User: What surface does the binder cover on this target, a polymer-forming cytoskeletal protein from Paenibacillaceae, or possibly one domain of it?

Target: MNTIIINGQRITVSGNNVSIVGNCVMVDGQTVTSGLSGTVHVQFEGDLSSLRTDGNVTVHGNVHGNVDAGGSVTCEQVGQNVDAGGSVACNDVQGNVDAGGSVRCGNIQGNIDAGGSIRHQ

Starting antibody Fv: VH: QVQLQQSGAELARPGASVKLSCKATGYTFTYYAIQWVKQRPGQGMEWIGAILPEEGDTRYTQKFKGKATLTADKSSSTAFMQLRSLASEDSAVYYCARLLVRGRSWVIDYWGQGTTLTVSS VL: QAVVTQESALTTSPGETVTLTCRSSTGAITEDNRANWVQEKPDHLFTGLIGGTNKRIPGVPARFSGSLIGDKAALTITGAQTEDEAIYFCALRYDGDWVFGGGTKLTVL

Predicted complex (target, then binder):
């Protein structure tokens, strides 16, 4: 069991794959909270395995796997790819970064496809 | 239900400017980029550019740099396109459309009904 | 600048399988081009069908499928129906830009 914080709400969960669909948050396929709007802020006790959202997300932490967002993404380290319909602001990314908007990251080991400006280490 | 409601038909003289609107309802406006597309008979479809309403970031194809200006008003959930220095070749139907991103699934899913612009001397 | 090419017109019959194609001037189409298929019906009614090469938009009939075939993107209509008579556009993403094909007019007789 681990703690996840979603927009300041503390929730005990048994997984680490986060999916945000519509106004609902699911962890490993189980709905854990709902009624969300705007940018969703996620903090997890540990690293997430994956994160998928229809909207905008800020992860206060790392994701070992992929980050997939309909909107914009802010995150720390990402172990695989980032796909975002909006802008991407992350530290290091081990895979590719595909963004509809701008990209501002540390090191990106893979390829970069951005609709806006690119700035990385 | 997602809808993109565009402003009514425009009649303009050469050299004038026009501002077209695209009001979004049924979804969170700031989560999705809005695409703008021009359609002329015999010229097919031309992508003009896109705006990310959350950040206000814009992207234009080279042909439309200096011709089109995209803006968005988050409080009214409305995207705008201004066309400047109008000429007869600007006569067309203009569409707004929404980009949905889910992982590598990048989909232009909902379209406005179009705004007809007629430029005549 | 990339050019996206489609068949100008195709004719099929109800119940037949028809495949529309989309070709890039820059080379083989890959999943990084995010191929989209959009249907235009009379009075400028535009409906998204497929994005990301092969992902059907919810509510789109299952007879529509997208794929990569050789160097091209393809829209396949399995068991075409009379209401599928329309113009079909593909759109490809290049370095942050979208480029539309000229559209294929599908006639169902």
């Amino acid at each position: 069991m681990n703690t996840i914080i979603i927009n300041g709400q503390r929730i005990t969960v048994s997984g680490n794959n986060v999916s945000i669909v519509g106004n609902c948050v699911m962890v490993d396929g189980q709905t854990v909270t709902s009624g969300l709007s705007g940018t969703v802020h996620v903090q997890f006790e540990g690293d997430l395995s994956s994160l998928r959202t229809d909207g905008n997300v800020t992860v206060h932490g790392n994701v070992h796997g992929n980050v997939d967002a309909g909107g914009s993404v802010t995150c720390e380290q990402v172990g695989q790819n980032v796909d975002a319909g909006g802008s991407v602001a992350c530290n290091d990314v081990q895979g590719n970064v595909d963004a509809g908007g701008s990209v501002r990251c540390g090191n990106i080991q893979g390829n970069i496809d951005a609709g806006g400006s690119i700035r990385h280490q | 239900q997602v809808q993109l409601q565009q402003s009514g038909a425009e009649l303009a003289r050469p050299g004038a400017s026009v501002k077209l609107s695209c009001k979004a309802t049924g979804y969170t406006f700031t989560y999705y980029a809005i695409q703008w597309v021009k359609q002329r008979p015999g010229q097919g479809m031309e992508w003009i550019g896109a705006i990310l309403p959350e950040e206000g970031d814009t992207r234009y194809t080279q042909k439309f740099k200096g011709k089109a200006t995209l803006t968005a008003d988050k409080s009214s959930s409305t995207a705008f396109m201004q066309l400047r220095s109008l000429a007869s070749e600007d006569s067309a139907v203009y569409y707004c459309a929404r980009l949905l991103v889910r992982g590598r699934s990048w989909v232009i899913d909902y379209w406005g009904q179009g705004t007809t612009l007629t430029v005549s001397s | 600048q990339a050019v996206v090419t489609q068949e100008s017109a195709l004719t099929t019959s109800p119940g037949e399988t028809v495949t529309l194609t989309c070709r890039s001037s820059t080379g083989a189409i890959t999943e990084d081009n995010r191929a989209n298929w959009v249907q235009e019906k009379p009075d400028h009614l535009f409906t998204g069908l497929i994005g990301g090469t092969n992902k059907r938009i919810p509510g789109v009939p299952a007879r529509f499928s997208g794929s990569l075939i050789g160097d091209k993107a393809a829209l396949t209509i399995t068991g075409a129906q009379t209401e599928d008579e329309a113009i079909y556009f593909c759109a490809l993403r290049y370095d942050g830009d979208w480029v539309f094909g000229g559209g294929t007019k599908l006639t169902v007789l």

Expert: It covers strands rich in aspartate and alanine, along with neighboring glycine-rich loops. All structures and binding effects here come from computation, with no experiment behind them. H: and L: mark the binder's heavy and light chains, each numbered sequentially, and unprefixed residues belong to the target.

User: The first trial is H:Y31S+H:R104N. H:Tyr31 rests on Gly55 and Asn56, and H:Arg104 forms a salt bridge with Asp98. Does this make the association less stable?

Expert: Yes, it is predicted to be less stable. The serine only grazes Gly85, and the asparagine hardly reaches Asp98. Losing a ring's surface, a charge pair or both probably explains it.

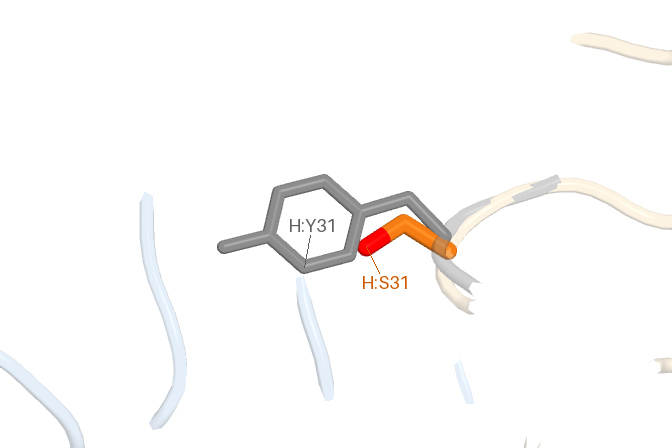
H:Y31S with the old binder laid onto the new pose, old side chain gray and new orange; target residues, blue in these close-ups, are too distant to appear. The close-ups each come from a single predicted structure, whose polar contacts are dashed; a bond that most other predictions lack is treated as absent in the text.

User: H:Gly103 brushes Asp68 and Asp83, while L:Arg34 pairs with Asp98. If H:G103S+L:R34E were the only change, would binding stay the same?

Expert: No, predicted binding falls sharply, and no reliable pose emerges. Glutamate would put a negative charge beside Asp98, a plausible cause, though the serine may contribute.

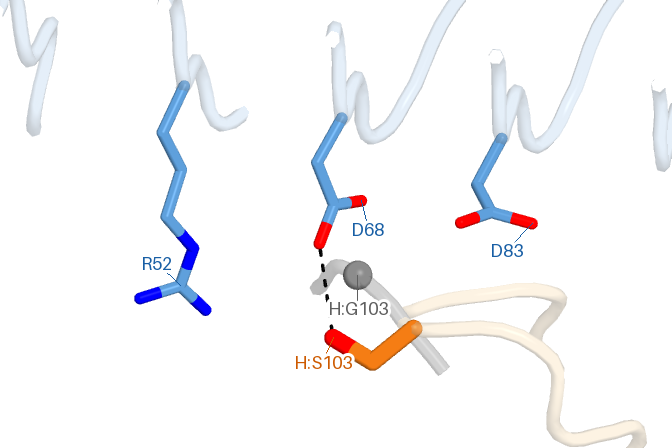
H:G103S with target Arg52, Asp68 and Asp83.

User: Does H:T30Y+H:R102E leave binding intact? H:Thr30 has no steady contact, and H:Arg102 bridges to Asp54 while lying against the like-charged Arg52.

Expert: No, it badly impairs modelled binding, leaving the pose uncertain. Repulsion from Asp54 may outweigh any attraction to Arg52, but the tyrosine's effect cannot be separated.

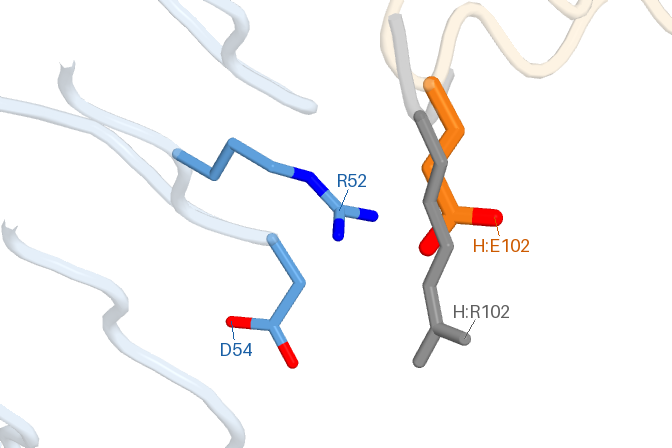
H:R102E with target Arg52 and Asp54.

User: H:Leu52 lies against Gly86 and Gly101, and H:Asp57 skims Ser102. Does H:L52N+H:D57H destabilize the complex?

Expert: Yes, the predicted loss is large, with no dependable placement of the binder. Glycines expose backbone that leucine can cover, and a shorter, polar asparagine may do that poorly. The histidine could also be responsible.

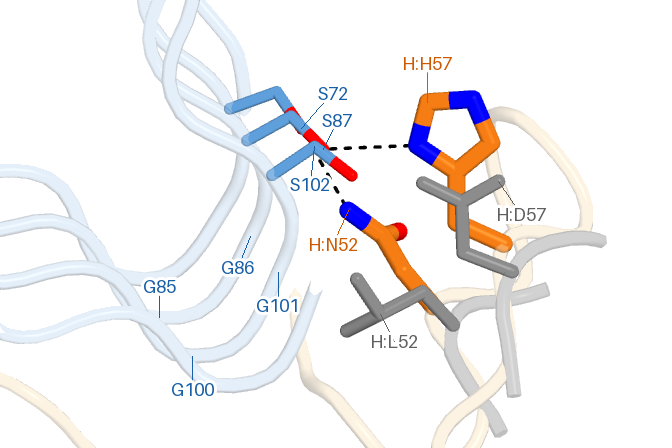
H:L52N+H:D57H with target Gly86, Gly101, Ser102 and nearby residues.

User: H:Ala33 makes no lasting contact, and H:Gly103 still just brushes Asp68 and Asp83. Would binding be unchanged with H:A33L+H:G103R?

Expert: No, it is predicted to increase, making this the current lead. H:Leu33 reaches Gly100, and H:Arg103 forms a salt bridge with Asp68 despite the nearby Arg52. H:Arg102 also pairs with Asp68, and the H:Arg104 backbone hydrogen-bonds to Asp83. Fuller loop coverage and added positive charge may both help.

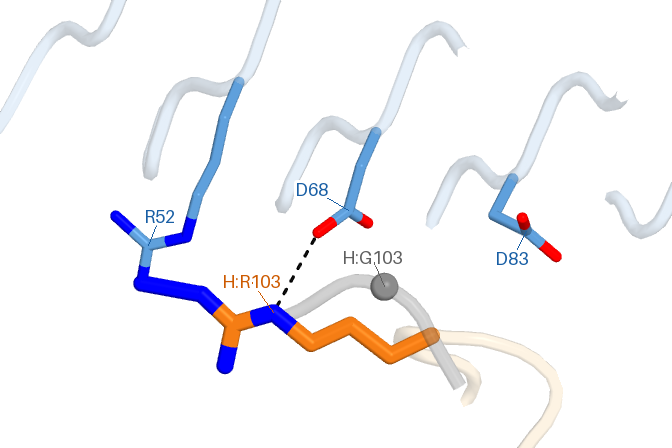
H:G103R with target Arg52, Asp68 and Asp83.

User: In that lead, H:Arg59 grazes Gly115, H:Val101 sits on Asp98 and Gly100, and L:Arg93 pairs with Asp113 and bonds to the Ala114 backbone. Does binding survive H:R59L+H:V101A+L:R93L?

Expert: No, it is predicted to suffer greatly, and no trustworthy pose remains. Leucine cannot replace arginine's charge or hydrogen bonds, and alanine covers less than valine, so several losses may combine.

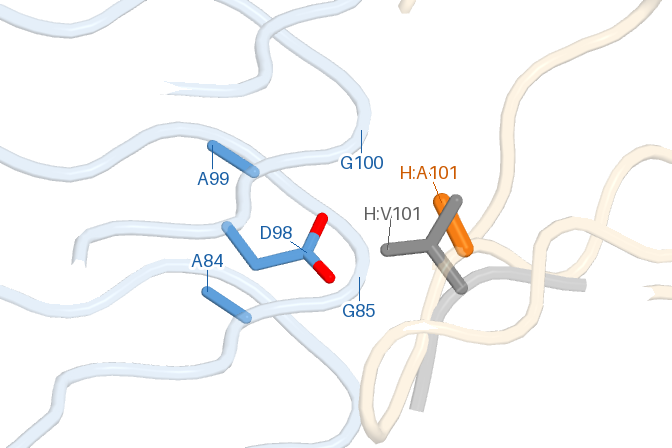
H:V101A with target Asp98, Gly100 and nearby residues.

User: Does H:P53M+H:D57S+H:T58I loosen the association? H:Pro53 and H:Thr58 have no steady contacts, and H:Asp57 skims Ser102.

Expert: No, the computed association becomes more stable, and all three substitutions enter the current lead. H:Met53 makes no steady contact, H:Ser57 lightly meets Ser87, Gly101, Ser102 and Gly116, and H:Ile58 brushes Gly115 and Gly116. H:Tyr31 gains a hydrogen bond to Asn56 and settles on Gly85 and Gly86. Removing an acid near an acidic surface may help, or the loop may simply sit better.

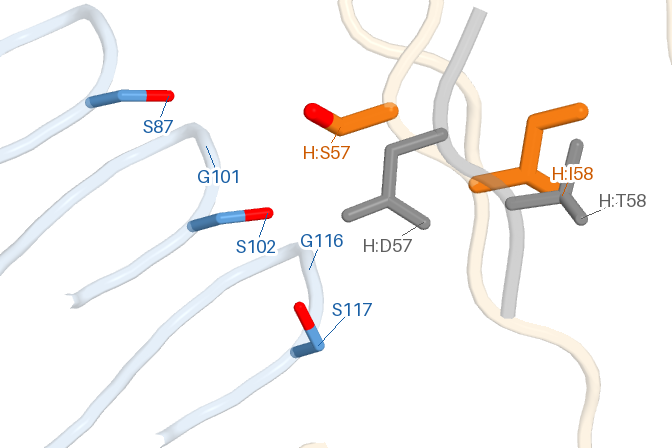
H:D57S+H:T58I with target Ser87, Gly101, Ser102, Gly116 and Ser117.

User: L:Asp32 hydrogen-bonds to Asn111, and L:Arg34 now bridges Asp98 and Asp113. With L:D32E+L:R34I as the only difference, would binding hold steady?

Expert: No, the prediction is a steep decrease, so the lead stands. L:Glu32 keeps the Asn111 bond, but L:Ile34 scarcely reaches Asp113, and H:Arg102 loses its bridge to Asp54. Leaving Asp98 and Asp113 without this positive partner is the likelier cause.

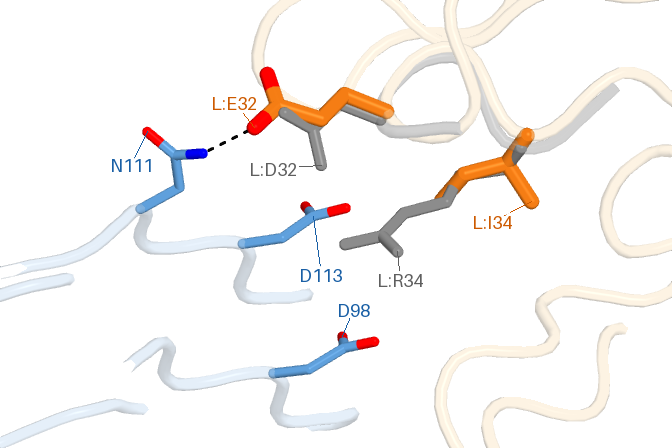
L:R34I+L:D32E with target Asp98, Asn111 and Asp113.

User: H:Arg102 bridges Asp54 and Asp68, bonds to the Thr53 backbone and lies on Ala69 and Gly70. L:Asp32 bonds to Asn111. Does H:R102T+L:D32N preserve binding?

Expert: Yes, predicted binding is essentially untouched, and the lead stays as it is. H:Thr102 has no steady contact, while L:Asn32 rests on Asn111 without the hydrogen bond. Perhaps H:Arg103 supplies enough charge here, or proximity to Arg52 offsets what H:Arg102 contributes.

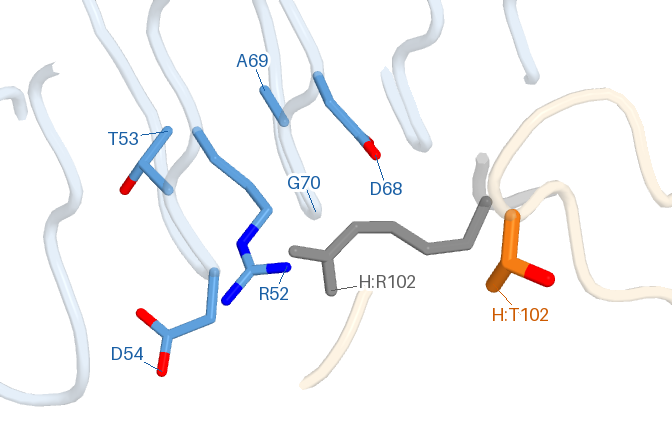
H:R102T with target Arg52, Thr53, Asp54, Asp68, Ala69 and Gly70.

User: H:Tyr31 hydrogen-bonds to Asn56, makes a backbone bond with Gly70 and covers Gly71, Gly85 and Gly86. H:Ser57 lightly touches the loops around Ser102. Is the complex less stable with H:Y31F+H:S57L?

Expert: Yes, much less stable in the prediction. H:Phe31 lies on Gly55, Asn56 and Gly71, without those bonds or the Gly85 and Gly86 contacts. H:Leu57 meets Gly115 and Gly116, and H:Glu55 loses a hydrogen bond to Ser72. Extra bulk at H:57 or a less polar ring may shift the fit.

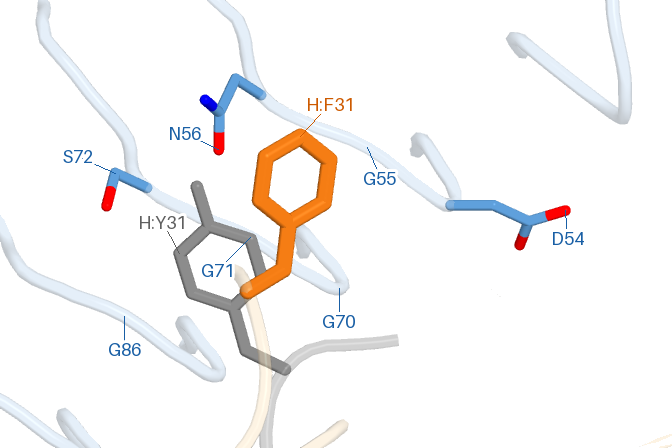
H:Y31F with target Asn56, Gly70, Gly71, Gly86 and nearby residues.

User: Would binding be the same with H:L52M+H:S57Y? H:Leu52 sits on Gly86, and H:Ser57 has its light loop contacts.

Expert: No, it is expected to drop greatly. Methionine keeps Gly86, but the tyrosine only skims Gly101 and Ser102, and H:Tyr31 loses its hold on Asn56, Gly85 and Gly86. This again suggests little room at H:57, although neither trial isolates that position.

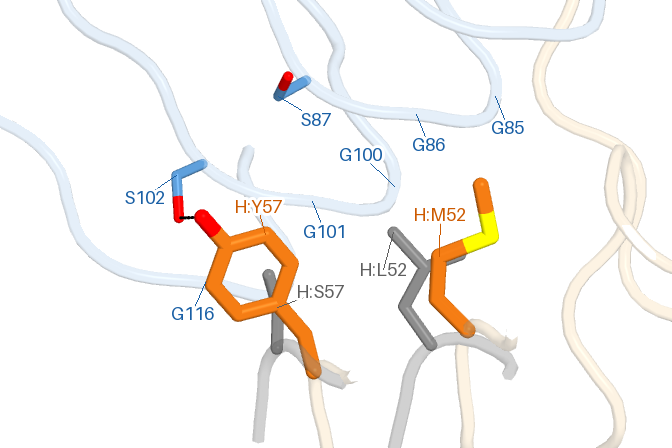
H:S57Y+H:L52M with target Gly86, Gly101, Ser102 and nearby residues.

User: H:Ile58 and H:Arg59 both brush Gly115 and Gly116, and the arginine also grazes Ala114. Does H:I58M+H:R59P leave binding intact?

Expert: No, it impairs predicted binding. The methionine has no steady contact, and proline just reaches Gly116. H:Tyr31 again loses its Asn56 bond and its Gly85 and Gly86 contacts. Proline restricts the backbone and lacks an amide hydrogen, so it may disturb the loop's seating.

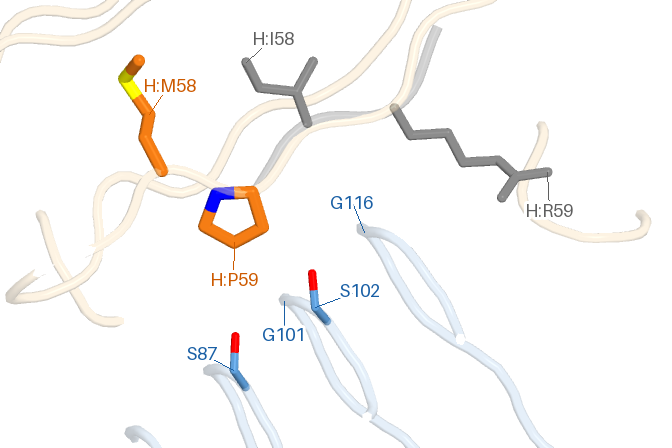
H:R59P+H:I58M with the old binder laid onto the new pose, near target Ser87, Gly101, Ser102 and Gly116.

User: H:Trp106 hydrogen-bonds to Asp98 and covers it along with Ala99, Asp113 and Ala114. H:Arg102 bridges Asp54 and Asp68. Does H:R102H+H:W106T weaken the association?

Expert: Yes, the modelled association is far weaker. H:His102 bonds to the Ala69 backbone and rests on Ala84, but H:Thr106 makes no steady contact. Since the variant with threonine at H:102 was tolerated, losing tryptophan's broad ring is the stronger suspect.

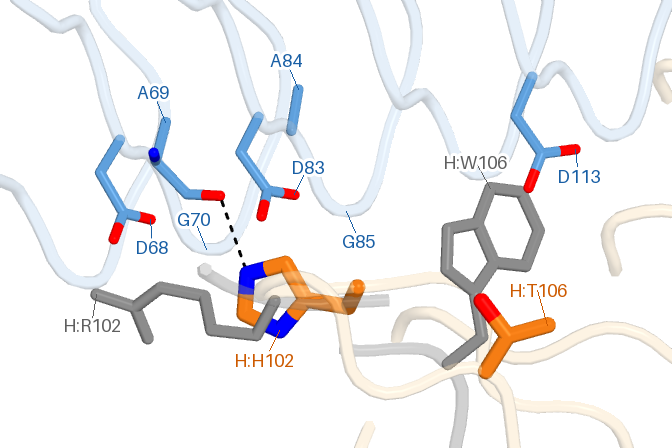
H:R102H+H:W106T with target Ala69, Ala84, Asp113 and nearby residues.

User: H:Leu52 rests on Gly86, and L:Arg34 pairs with Asp98 and Asp113. Would H:L52R+L:R34K keep binding level?

Expert: No, the computed decrease is large. Yet lysine retains both salt bridges, and H:Arg52 keeps Gly86 while bonding to the Gly85 backbone, so these contacts do not explain it. The cost may be indirect: H:Tyr31 loses its Asn56 bond and Gly86 contact, and H:Glu55 its bond to Ser72.

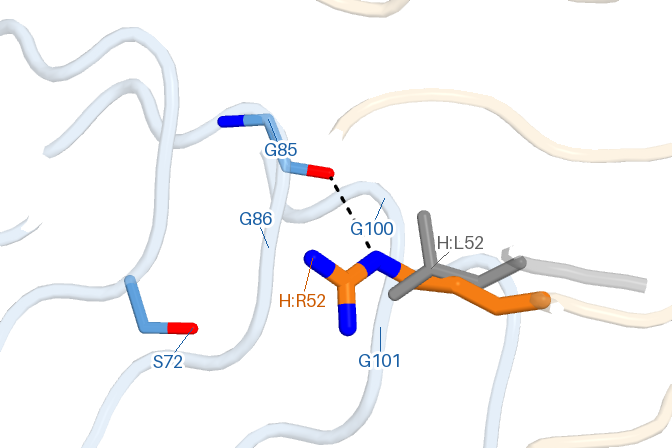
H:L52R with target Ser72, Gly85, Gly86, Gly100 and Gly101.

User: H:Arg104 lies on Asn96 and bonds through its backbone to Asp83, while L:Arg93 holds Asp113 and Ala114. Does binding withstand H:R104Y+L:R93P?

Expert: No, the predictions show severe impairment and no convincing pose. Both substitutions remove positive charge near aspartates, and proline may also distort the light-chain loop.

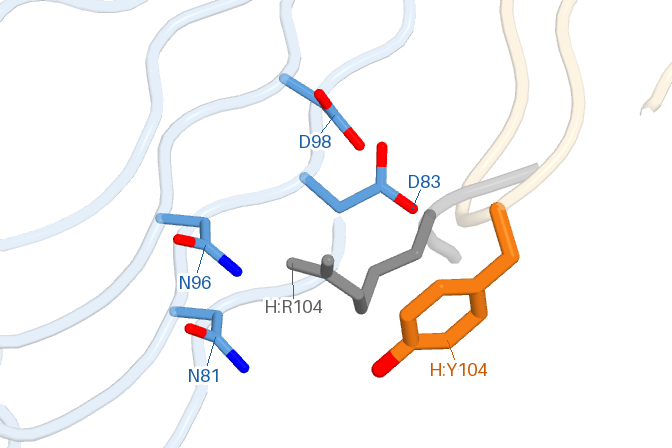
H:R104Y with target Asn81, Asp83, Asn96 and Asp98.

User: Starting from those same arginines and contacts, does H:R104K+L:R93S make the association less stable?

Expert: Yes, it is predicted to be far less stable. H:Lys104 only brushes Asp83, Asn96 and Asp98, L:Ser93 hardly meets Asp113, and H:Arg102 loses its bonds to Thr53 and Asp54. With the charge at H:104 retained, suspicion falls on the lost Asp113 salt bridge, though lysine may also fit less well.

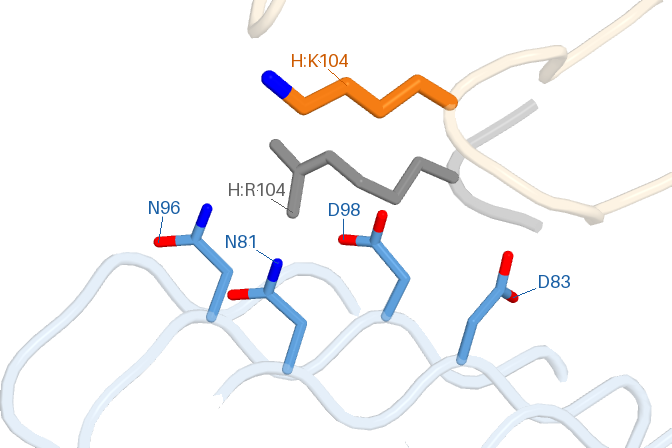
H:R104K with target Asn81, Asp83, Asn96 and Asp98.

User: H:Phe29 grazes Asp54, and H:Tyr31 bonds to Asn56 and Gly70 while covering Gly71, Gly85 and Gly86. If H:F29Y+H:Y31H were the only difference, would binding remain the same?

Expert: No, it is predicted to increase, and this becomes the current lead. H:Tyr29 has no steady contact. H:His31 keeps the glycine packing without either hydrogen bond, so those bonds appear dispensable. H:Glu55 trades its Ser72 bond for contact with Gly86 and Ser87, and H:Ser57 bonds to Ser102. The smaller ring may let the neighboring loop settle closer, though H:Tyr29 could contribute.

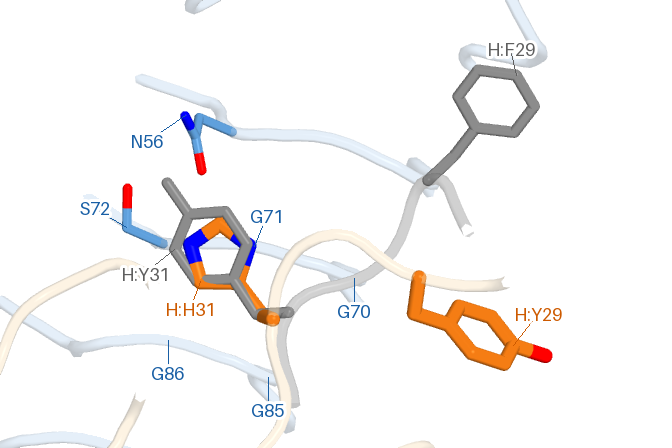
H:Y31H+H:F29Y with target Asn56, Gly70, Gly71, Ser72, Gly85 and Gly86.

User: Which design is best overall?

Expert: That one, with a confidently modelled interface and far better predicted binding than the start. It carries H:F29Y+H:Y31H+H:A33L+H:P53M+H:D57S+H:T58I+H:G103R.

Final design: VH: QVQLQQSGAELARPGASVKLSCKATGYTYTHYLIQWVKQRPGQGMEWIGAILMEEGSIRYTQKFKGKATLTADKSSSTAFMQLRSLASEDSAVYYCARLLVRRRSWVIDYWGQGTTLTVSS VL: QAVVTQESALTTSPGETVTLTCRSSTGAITEDNRANWVQEKPDHLFTGLIGGTNKRIPGVPARFSGSLIGDKAALTITGAQTEDEAIYFCALRYDGDWVFGGGTKLTVL

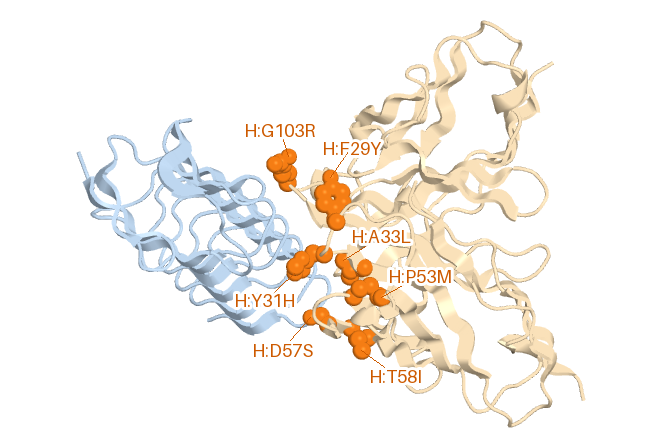
The whole final complex, target pale blue and binder pale orange, with side chains that differ from the start as orange spheres.

User: What does this target want from a binder?

Expert: The predictions favor positive side chains facing the aspartates: L:Arg34 at Asp98 and Asp113, L:Arg93 at Asp113 and H:Arg103 at Asp68. They favor keeping H:Arg104 near Asp83 and the broad ring of H:Trp106 over Asp98, Ala99, Asp113 and Ala114. H:Arg102 looks more replaceable than its contacts suggest.

Over the glycine loops, they favor a polar ring such as histidine at H:31, leucines at H:33 and H:52, and valine at H:101. Hydrogen bonds complete the fit, from H:Glu55 to Ser87, a small serine at H:57 to Ser102, and H:Arg59 to the Ala114 and Gly116 backbone.

They disfavor acids at L:34 or H:102, bulk at H:57, proline at H:59 or L:93, and removing the tryptophan or either light-chain arginine. Because substitutions always came in groups, each single-position preference remains an inference.